# Designing a minibinder against a Sordariomycetes SSCRP protein

Target, the SSCRP protein from Sordariomycetes: MHFTSSIAQAILCLSVTVNASIAIGNQIREGKSHFNVAWVEGVSPCQGDVEIALESSKLCNQNFQLNGESYYLVGCTDPNTGYAQKPQRLRRVKDNSLYGTCAPVSKKTINCKGSTHDVVKRYICG

Starting minibinder: QSLFEAFRAFFDDEDGRFDYSDAQQFLQMLQQLQQQQQQQQQQGQQQLSAEEREELEEIARAIRIRMAYGDVDDEERRFLREIYRRIRRILA

Predicted structure:
Amino acid sequence: MHFTSSIAQAILCLSVTVNASIAIGNQIREGKSHFNVAWVEGVSPCQGDVEIALESSKLCNQNFQLNGESYYLVGCTDPNTGYAQKPQRLRRVKDNSLYGTCAPVSKKTINCKGSTHDVVKRYICG
Amino acid sequence: QSLFEAFRAFFDDEDGRFDYSDAQQFLQMLQQLQQQQQQQQQQGQQQLSAEEREELEEIARAIRIRMAYGDVDDEERRFLREIYRRIRRILA
Repeated sequence: MHFTSSIAQAILCLSVTVNASIAIGNQIREGKSHFNVAWVEGVSPCQGDVEIALESSKLCNQNFQLNGESYYLVGCTDPNTGYAQKPQRLRRVKDNSLYGTCAPVSKKTINCKGSTHDVVKRYICG
Repeated sequence: QSLFEAFRAFFDDEDGRFDYSDAQQFLQMLQQLQQQQQQQQQQGQQQLSAEEREELEEIARAIRIRMAYGDVDDEERRFLREIYRRIRRILA
């Protein structure tokens, strides 16, 4: 068996692997508890967001499922309050591998016609 | 304070707006770090720690993400690009 075949497979797997960027933000709902949420960047969060935790709860170290895989955020610098928790990294629950680094983005409200809530984008992890 | 924490200080906690003052201070620190690295290379001394390299790589990645998805204006983009370029040169 040629060992070059194994190297080619490893290179191809690495070169074909493209991780979607994952957006992090919070819901806005009148008169209801808000959740911190995640969704795939480039896809509407209006029906596609998943709940991480209540906005009043810690954002980091909370497992959430998106597109059949579970993730958690790490490196939050603020205590368990609100939107200013500043996640650093997104990791996969399966093996604790790094999915991506998180960066703050300028606050942007996404108005969701026909949904139960609007969404504010705050971070992108990728 | 870690390098990544210094990078996060660029951005307002409430609205994520870019703080040029903190970013300028970081640029000055990168310039000093680059000068130290060049001197260490001439003397054959040890360069950045593995931890420092990993943090700078992480900051560079975060800058790319911000520029791609953060709806940044032209002035912020030029500033972030300068920081990115400086980091790449330090890591090279």

All structures and binding changes here are a computer model's predictions, not measurements.

## The binder's first loop and helix 3

Q: What does D13E+Q47G+R61Q do to the starting binder?

A: It comes out level in the prediction. E13 keeps the salt bridge to target K86 but leaves A84. Q61 still rests on target T101, with its hydrogen bond moving to the G126 backbone. Position 47 makes no lasting contact. The starting design remains the parent sequence.

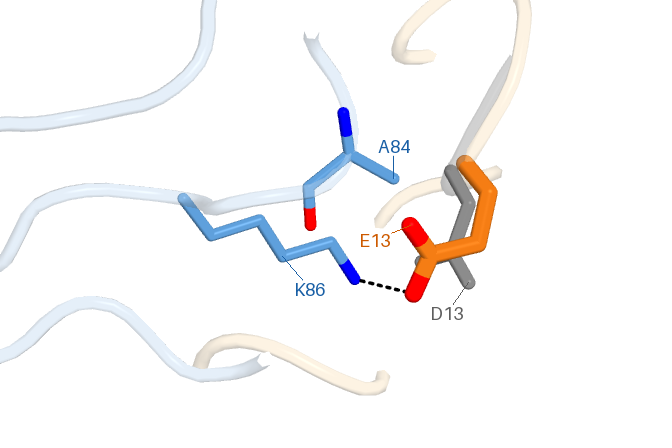
D13E beside target A84 and K86, with the old side chain gray, the new one orange and target residues blue. Each close-up shows one of several predicted models, with close polar atoms joined by dashes; the text follows the consensus of the predictions, so the two can differ.

Q: How do the loop replacements D15K+G16N+G70I fare?

A: They score far below the parent sequence, and the model cannot place the binder reliably. D15 lay against target K107, which a lysine might repel. Both glycines only grazed target V105 and S106.

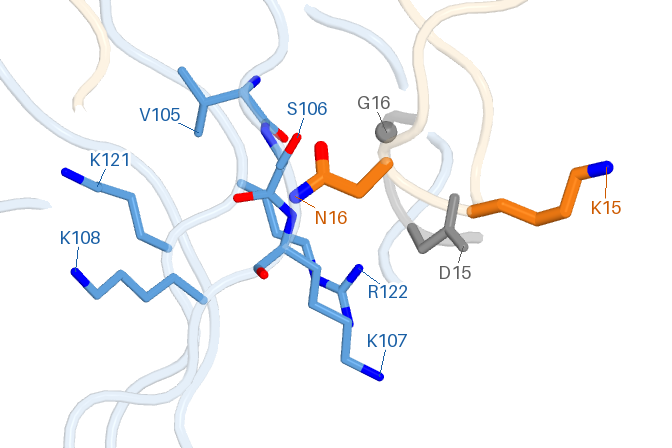
D15K and G16N, overlaid on the earlier pose, near target V105, S106 and K107.

Q: What about G16V+E58F?

A: The pair comes out behind in the prediction. The binder docks differently: F58 lies on target N111, C112 and K113, while V16 finds no steady partner. Losing E58's hydrogen bond to target Q88 and salt bridge to R89 may release the original pose.

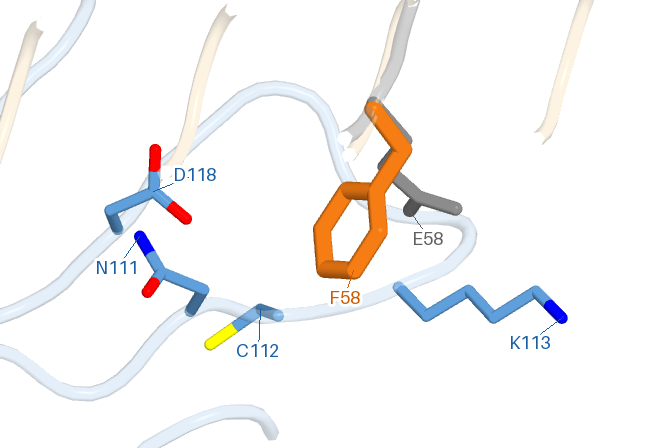
E58F near target N111, C112 and K113, with the old binder overlaid on the new pose.

Q: Does E14W+R61H+R66I help?

A: This binder is much less likely to bind, by the model, and has no dependable pose. E14, R61 and R66 hydrogen-bonded to target R122, T101 and P104, respectively. Isoleucine cannot reproduce arginine's side-chain bond, though any of the three could be responsible.

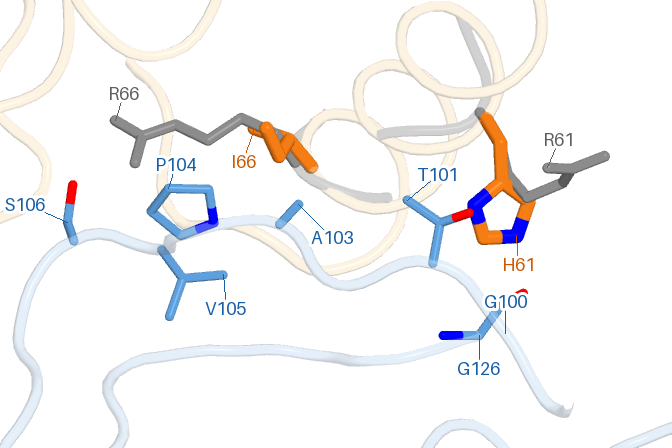
R61H and R66I, overlaid on the earlier pose, near target T101, P104 and V105.

Q: What happens with E58G+Y69G, both in helix 3?

A: It is predicted to be very harmful, leaving the docking uncertain. Glycine removes both the acid facing target R89 and the ring lying on target E41 and I124. It may also loosen the helix.

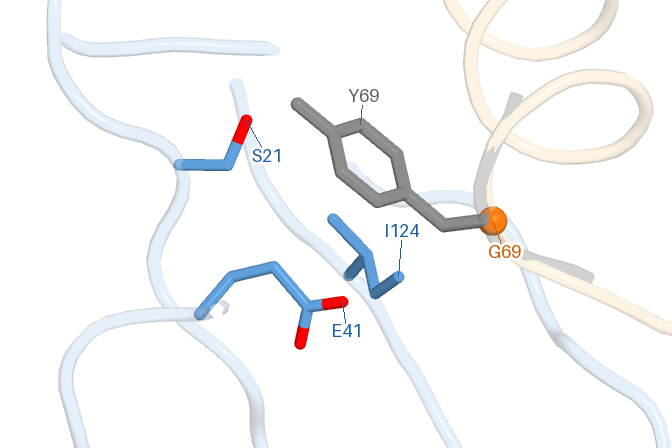
Y69G beside target S21, E41 and I124.

## Helix 1 and the adjoining loop

Q: What does R8M+G16N do?

A: It comes out ahead in the prediction and becomes the parent sequence. R8 hydrogen-bonded to the backbone of target G75 and K86. M8 instead bonds to K86 through its own backbone and packs against K86 and P104, perhaps a better fit without a positive charge beside that lysine.

N16 fills out a barely used position, touching target P104 and hydrogen-bonding to the V105 and R122 backbones. Binder D15 also gains a salt bridge to target K107. Neither replacement earns sole credit, but G16N alone probably did not cause round 2's setback.

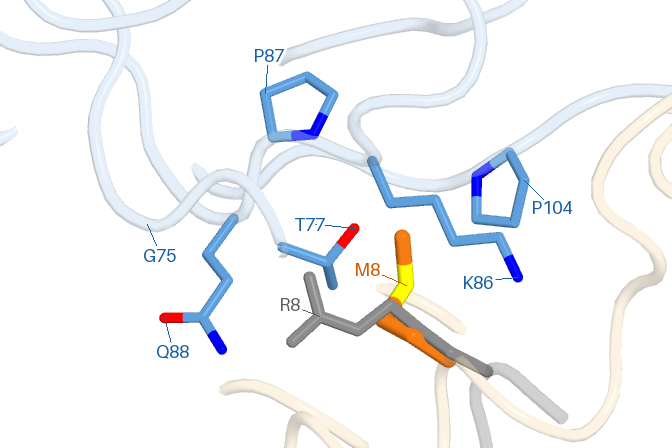
R8M near target G75, K86 and P104.

Q: Can E5F+E14Q build on that?

A: It scores below the parent sequence. F5 adds a contact with target T77, and Q14 keeps the backbone hydrogen bond to target R122. These contacts do not explain the decline, though removing two negative charges may matter.

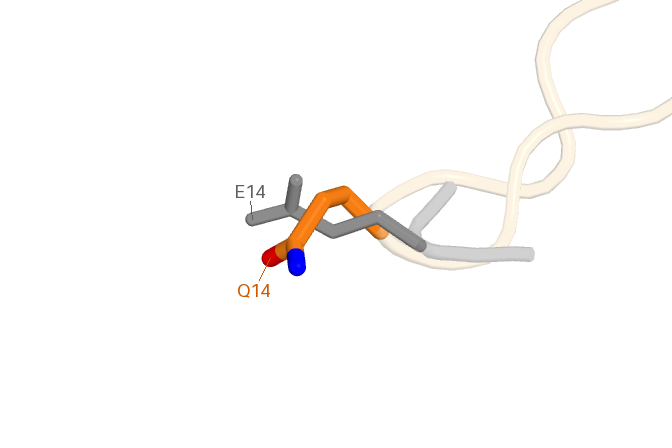
E14Q, with no target residue close enough to draw.

Q: Where does F11D+E58K+R61H land?

A: Far behind in the prediction, with no trustworthy pose. The binder loses the F11 ring that covered target P104, and K58 brings a positive charge toward target R89. Either is a plausible cause, as is H61 beside target T101.

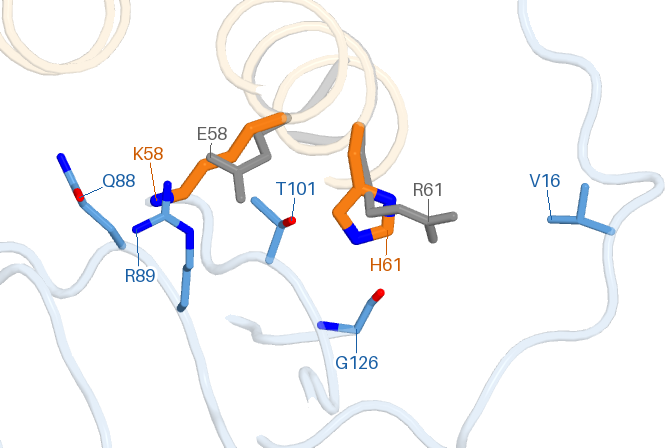
R61H and E58K, overlaid on the earlier pose, near target Q88, R89 and T101.

Q: And the two phenylalanine replacements, F4D+F11W?

A: Together they are predicted to be strongly harmful, and the docking becomes unclear. D4 substitutes a small acid for a ring that lay on target Q88 and T101. W11 stays aromatic but may be too bulky for target P104.

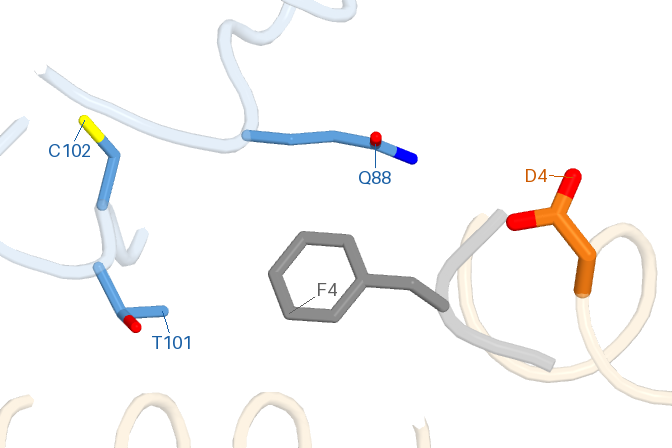
F4D, overlaid on the earlier pose, near target Q88 and T101.

Q: How does M8E+R81F+R85I compare?

A: It scores well below the parent sequence, without a credible pose. Only M8 had steady contacts, with target K86 and P104, and glutamate may suit that packing poorly. The new hydrophobic residues in helix 4 could also disturb the fold.

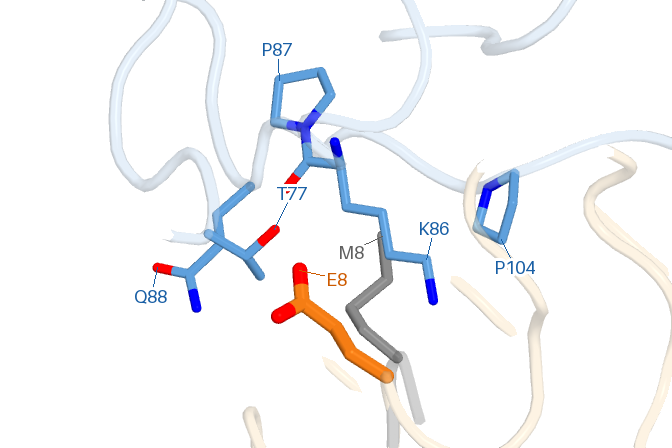
M8E, overlaid on the earlier pose, near target K86, P87 and P104.

Q: What follows from E14D+D15F in the loop?

A: Binding becomes much less likely, by the model. D14 shifts from target R122 to Y83 and K107. F15 settles on target K86, P104 and Y123, giving up the salt bridge and backbone bond to K107. Binder N16 also loses target P104 and R122. The new packing apparently cannot replace this polar network.

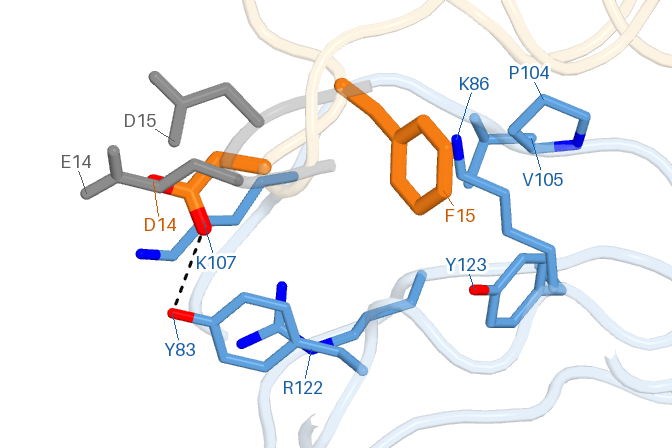
D15F and E14D among target Y83, K86, P104, K107 and Y123.

## Helix 3 and the target's strands

Q: What is the effect of A62E+M67F+R81L?

A: It falls far behind in the prediction, and no pose is convincing. A62 sat against target A103, where glutamate may not fit. Positions 67 and 81 had no steady target contact, but indirect effects remain possible.

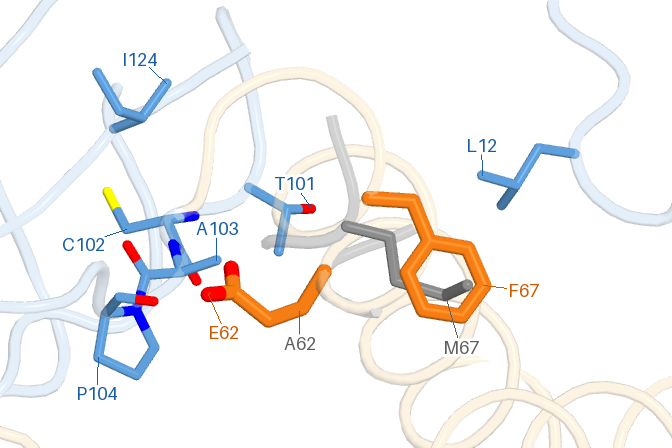
A62E and M67F, overlaid on the earlier pose, near target C102, A103 and P104.

Q: What does R61E+Y69L bring?

A: It is predicted to be harmless but no better, so the parent sequence stays. E61 keeps target T101 but loses the G126 hydrogen bond. L69 keeps target I124 while leaving S21 and E41. Nonpolar packing may be the main job at position 69.

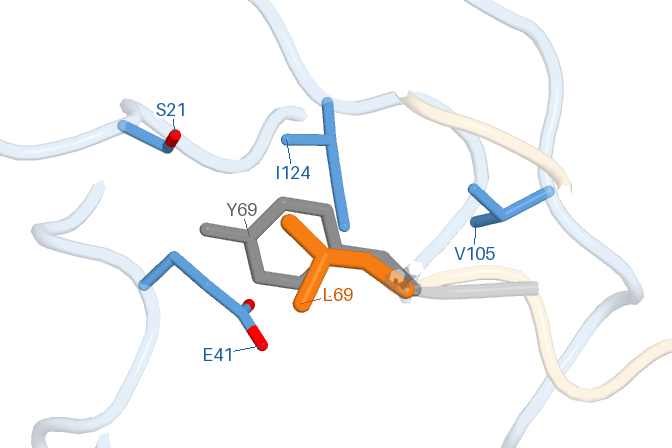
Y69L beside target S21, E41 and I124.

Q: How does the binder take E58Y+A62S+R66Y?

A: It scores far below the parent sequence. Y58 spreads over target R89, L98 and T101, S62 bonds to the C102 backbone, and Y66 rests on P104. However, the salt bridges to target R89 and K107 disappear, as does R66's hydrogen bond to P104. Those losses seem to outweigh the additions.

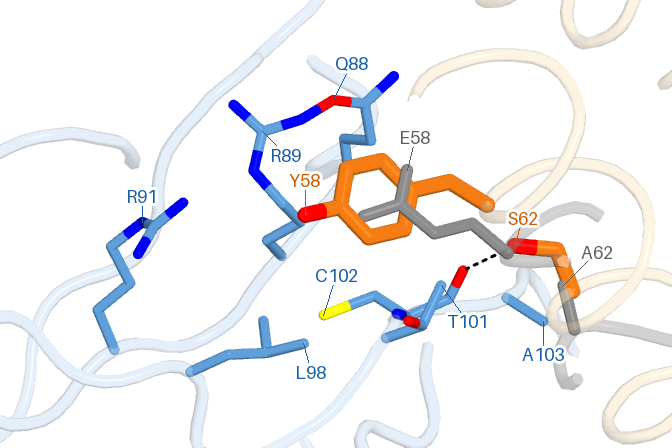
E58Y and A62S near target R89, L98, T101 and C102.

Q: What about F4E+R66K?

A: The model makes binding far less likely and finds no reliable pose. E4 removes the ring from target Q88 and T101. K66 keeps the charge but may not reproduce arginine's bond to the target P104 backbone.

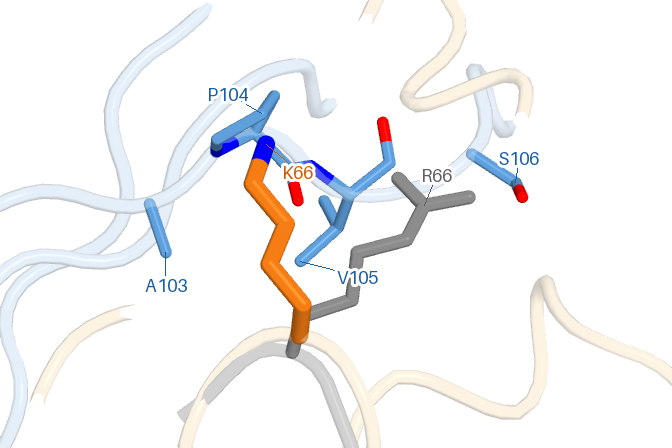
R66K, overlaid on the earlier pose, near target P104 and V105.

Q: Is F4M+R66I+D71R any different?

A: It too is predicted to be very harmful, with docking unresolved. M4 is hydrophobic but lacks the ring, I66 cannot bond to target P104 through its side chain, and R71 reverses a charge at the fringe of target S106. Positions 4 and 66 again change together, so their effects cannot be separated.

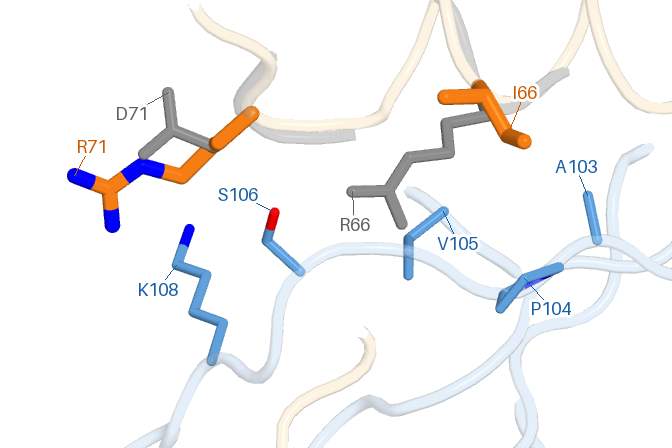
R66I and D71R near target P104, S106 and K108.

Q: What does E58D+R61Q+A92Q do?

A: It scores above the parent sequence and takes its place. D58 keeps the salt bridge to target R89 while adding a hydrogen bond to Q88 and packing on Q88 and T101. Binder E54 now pairs with target R89, and binder E55 bonds to target Q88.

Q61 preserves arginine's contacts with target T101 and G126, and Q92 has no steady partner. The shorter acid may seat helix 3 better, although no round tests it alone.

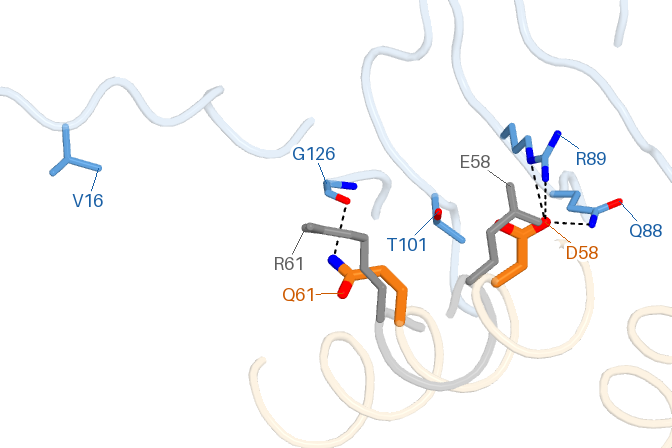
E58D and R61Q near target Q88, R89, T101 and G126.

## The loop along the target's lysines

Q: How does F11Y+D13R fare?

A: It comes out far behind in the prediction. Y11 still touches target P104 but loses its backbone bond to K86. R13 abandons target A84 and K86, and binder D12 takes over the salt bridge. Binder E14 loses target K107 and R122, and D15 loses its backbone bond to K107. A positive charge here may push the loop out of register.

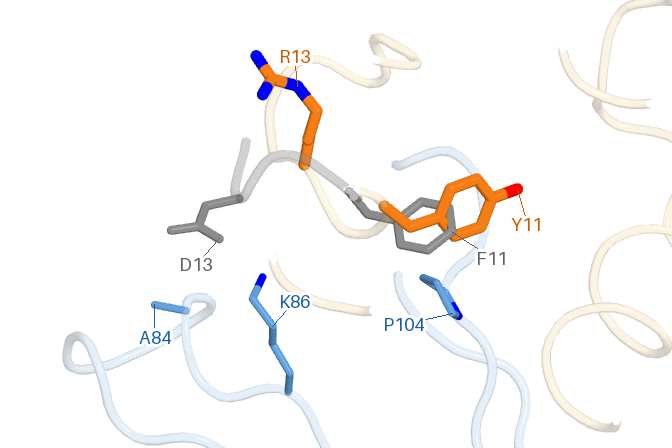
D13R and F11Y near target A84, K86 and P104.

## What the target wants

The best design in the predictions carries R8M+G16N+E58D+R61Q+A92Q: QSLFEAFMAFFDDEDNRFDYSDAQQFLQMLQQLQQQQQQQQQQGQQQLSAEEREELEDIAQAIRIRMAYGDVDDEERRFLREIYRRIRRILQ

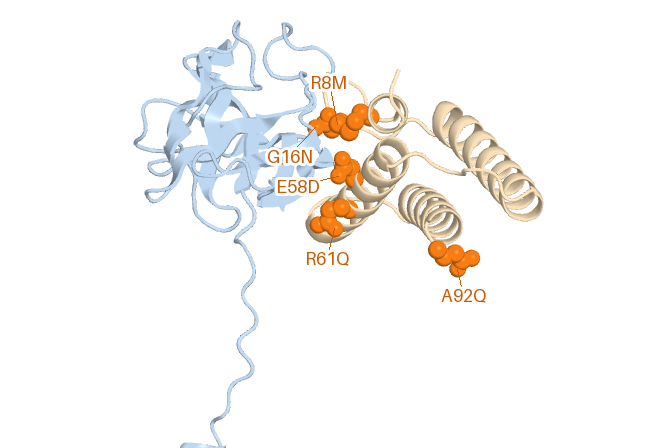
The final complex, with the target pale blue, the binder pale orange and side chains changed from the start as orange spheres.

The predictions favor acids facing the target's basic residues. Binder D13 pairs with target K86, and binder E14 and D15 with target K107. Binder E54 and D58 meet target R89. Asparagine at binder position 16 ties the loop to the target backbone at V105 and R122.

They also favor hydrophobic packing: binder F4 on target Q88, M8 and F11 on target P104, a small A62 on target A103, and I65 and Y69 on target I124. Binder R66 supplies a hydrogen bond to the target P104 backbone. Position 61 appears to accept arginine, glutamine or glutamate, and position 69 leucine.

Avoid positive charges at binder positions 13, 15 and 58, and aromatic rings in place of the interface acids. Every variant replacing F4, F11 or R66 also scores far lower. Since replacements always came in groups, these preferences for individual positions remain inferences.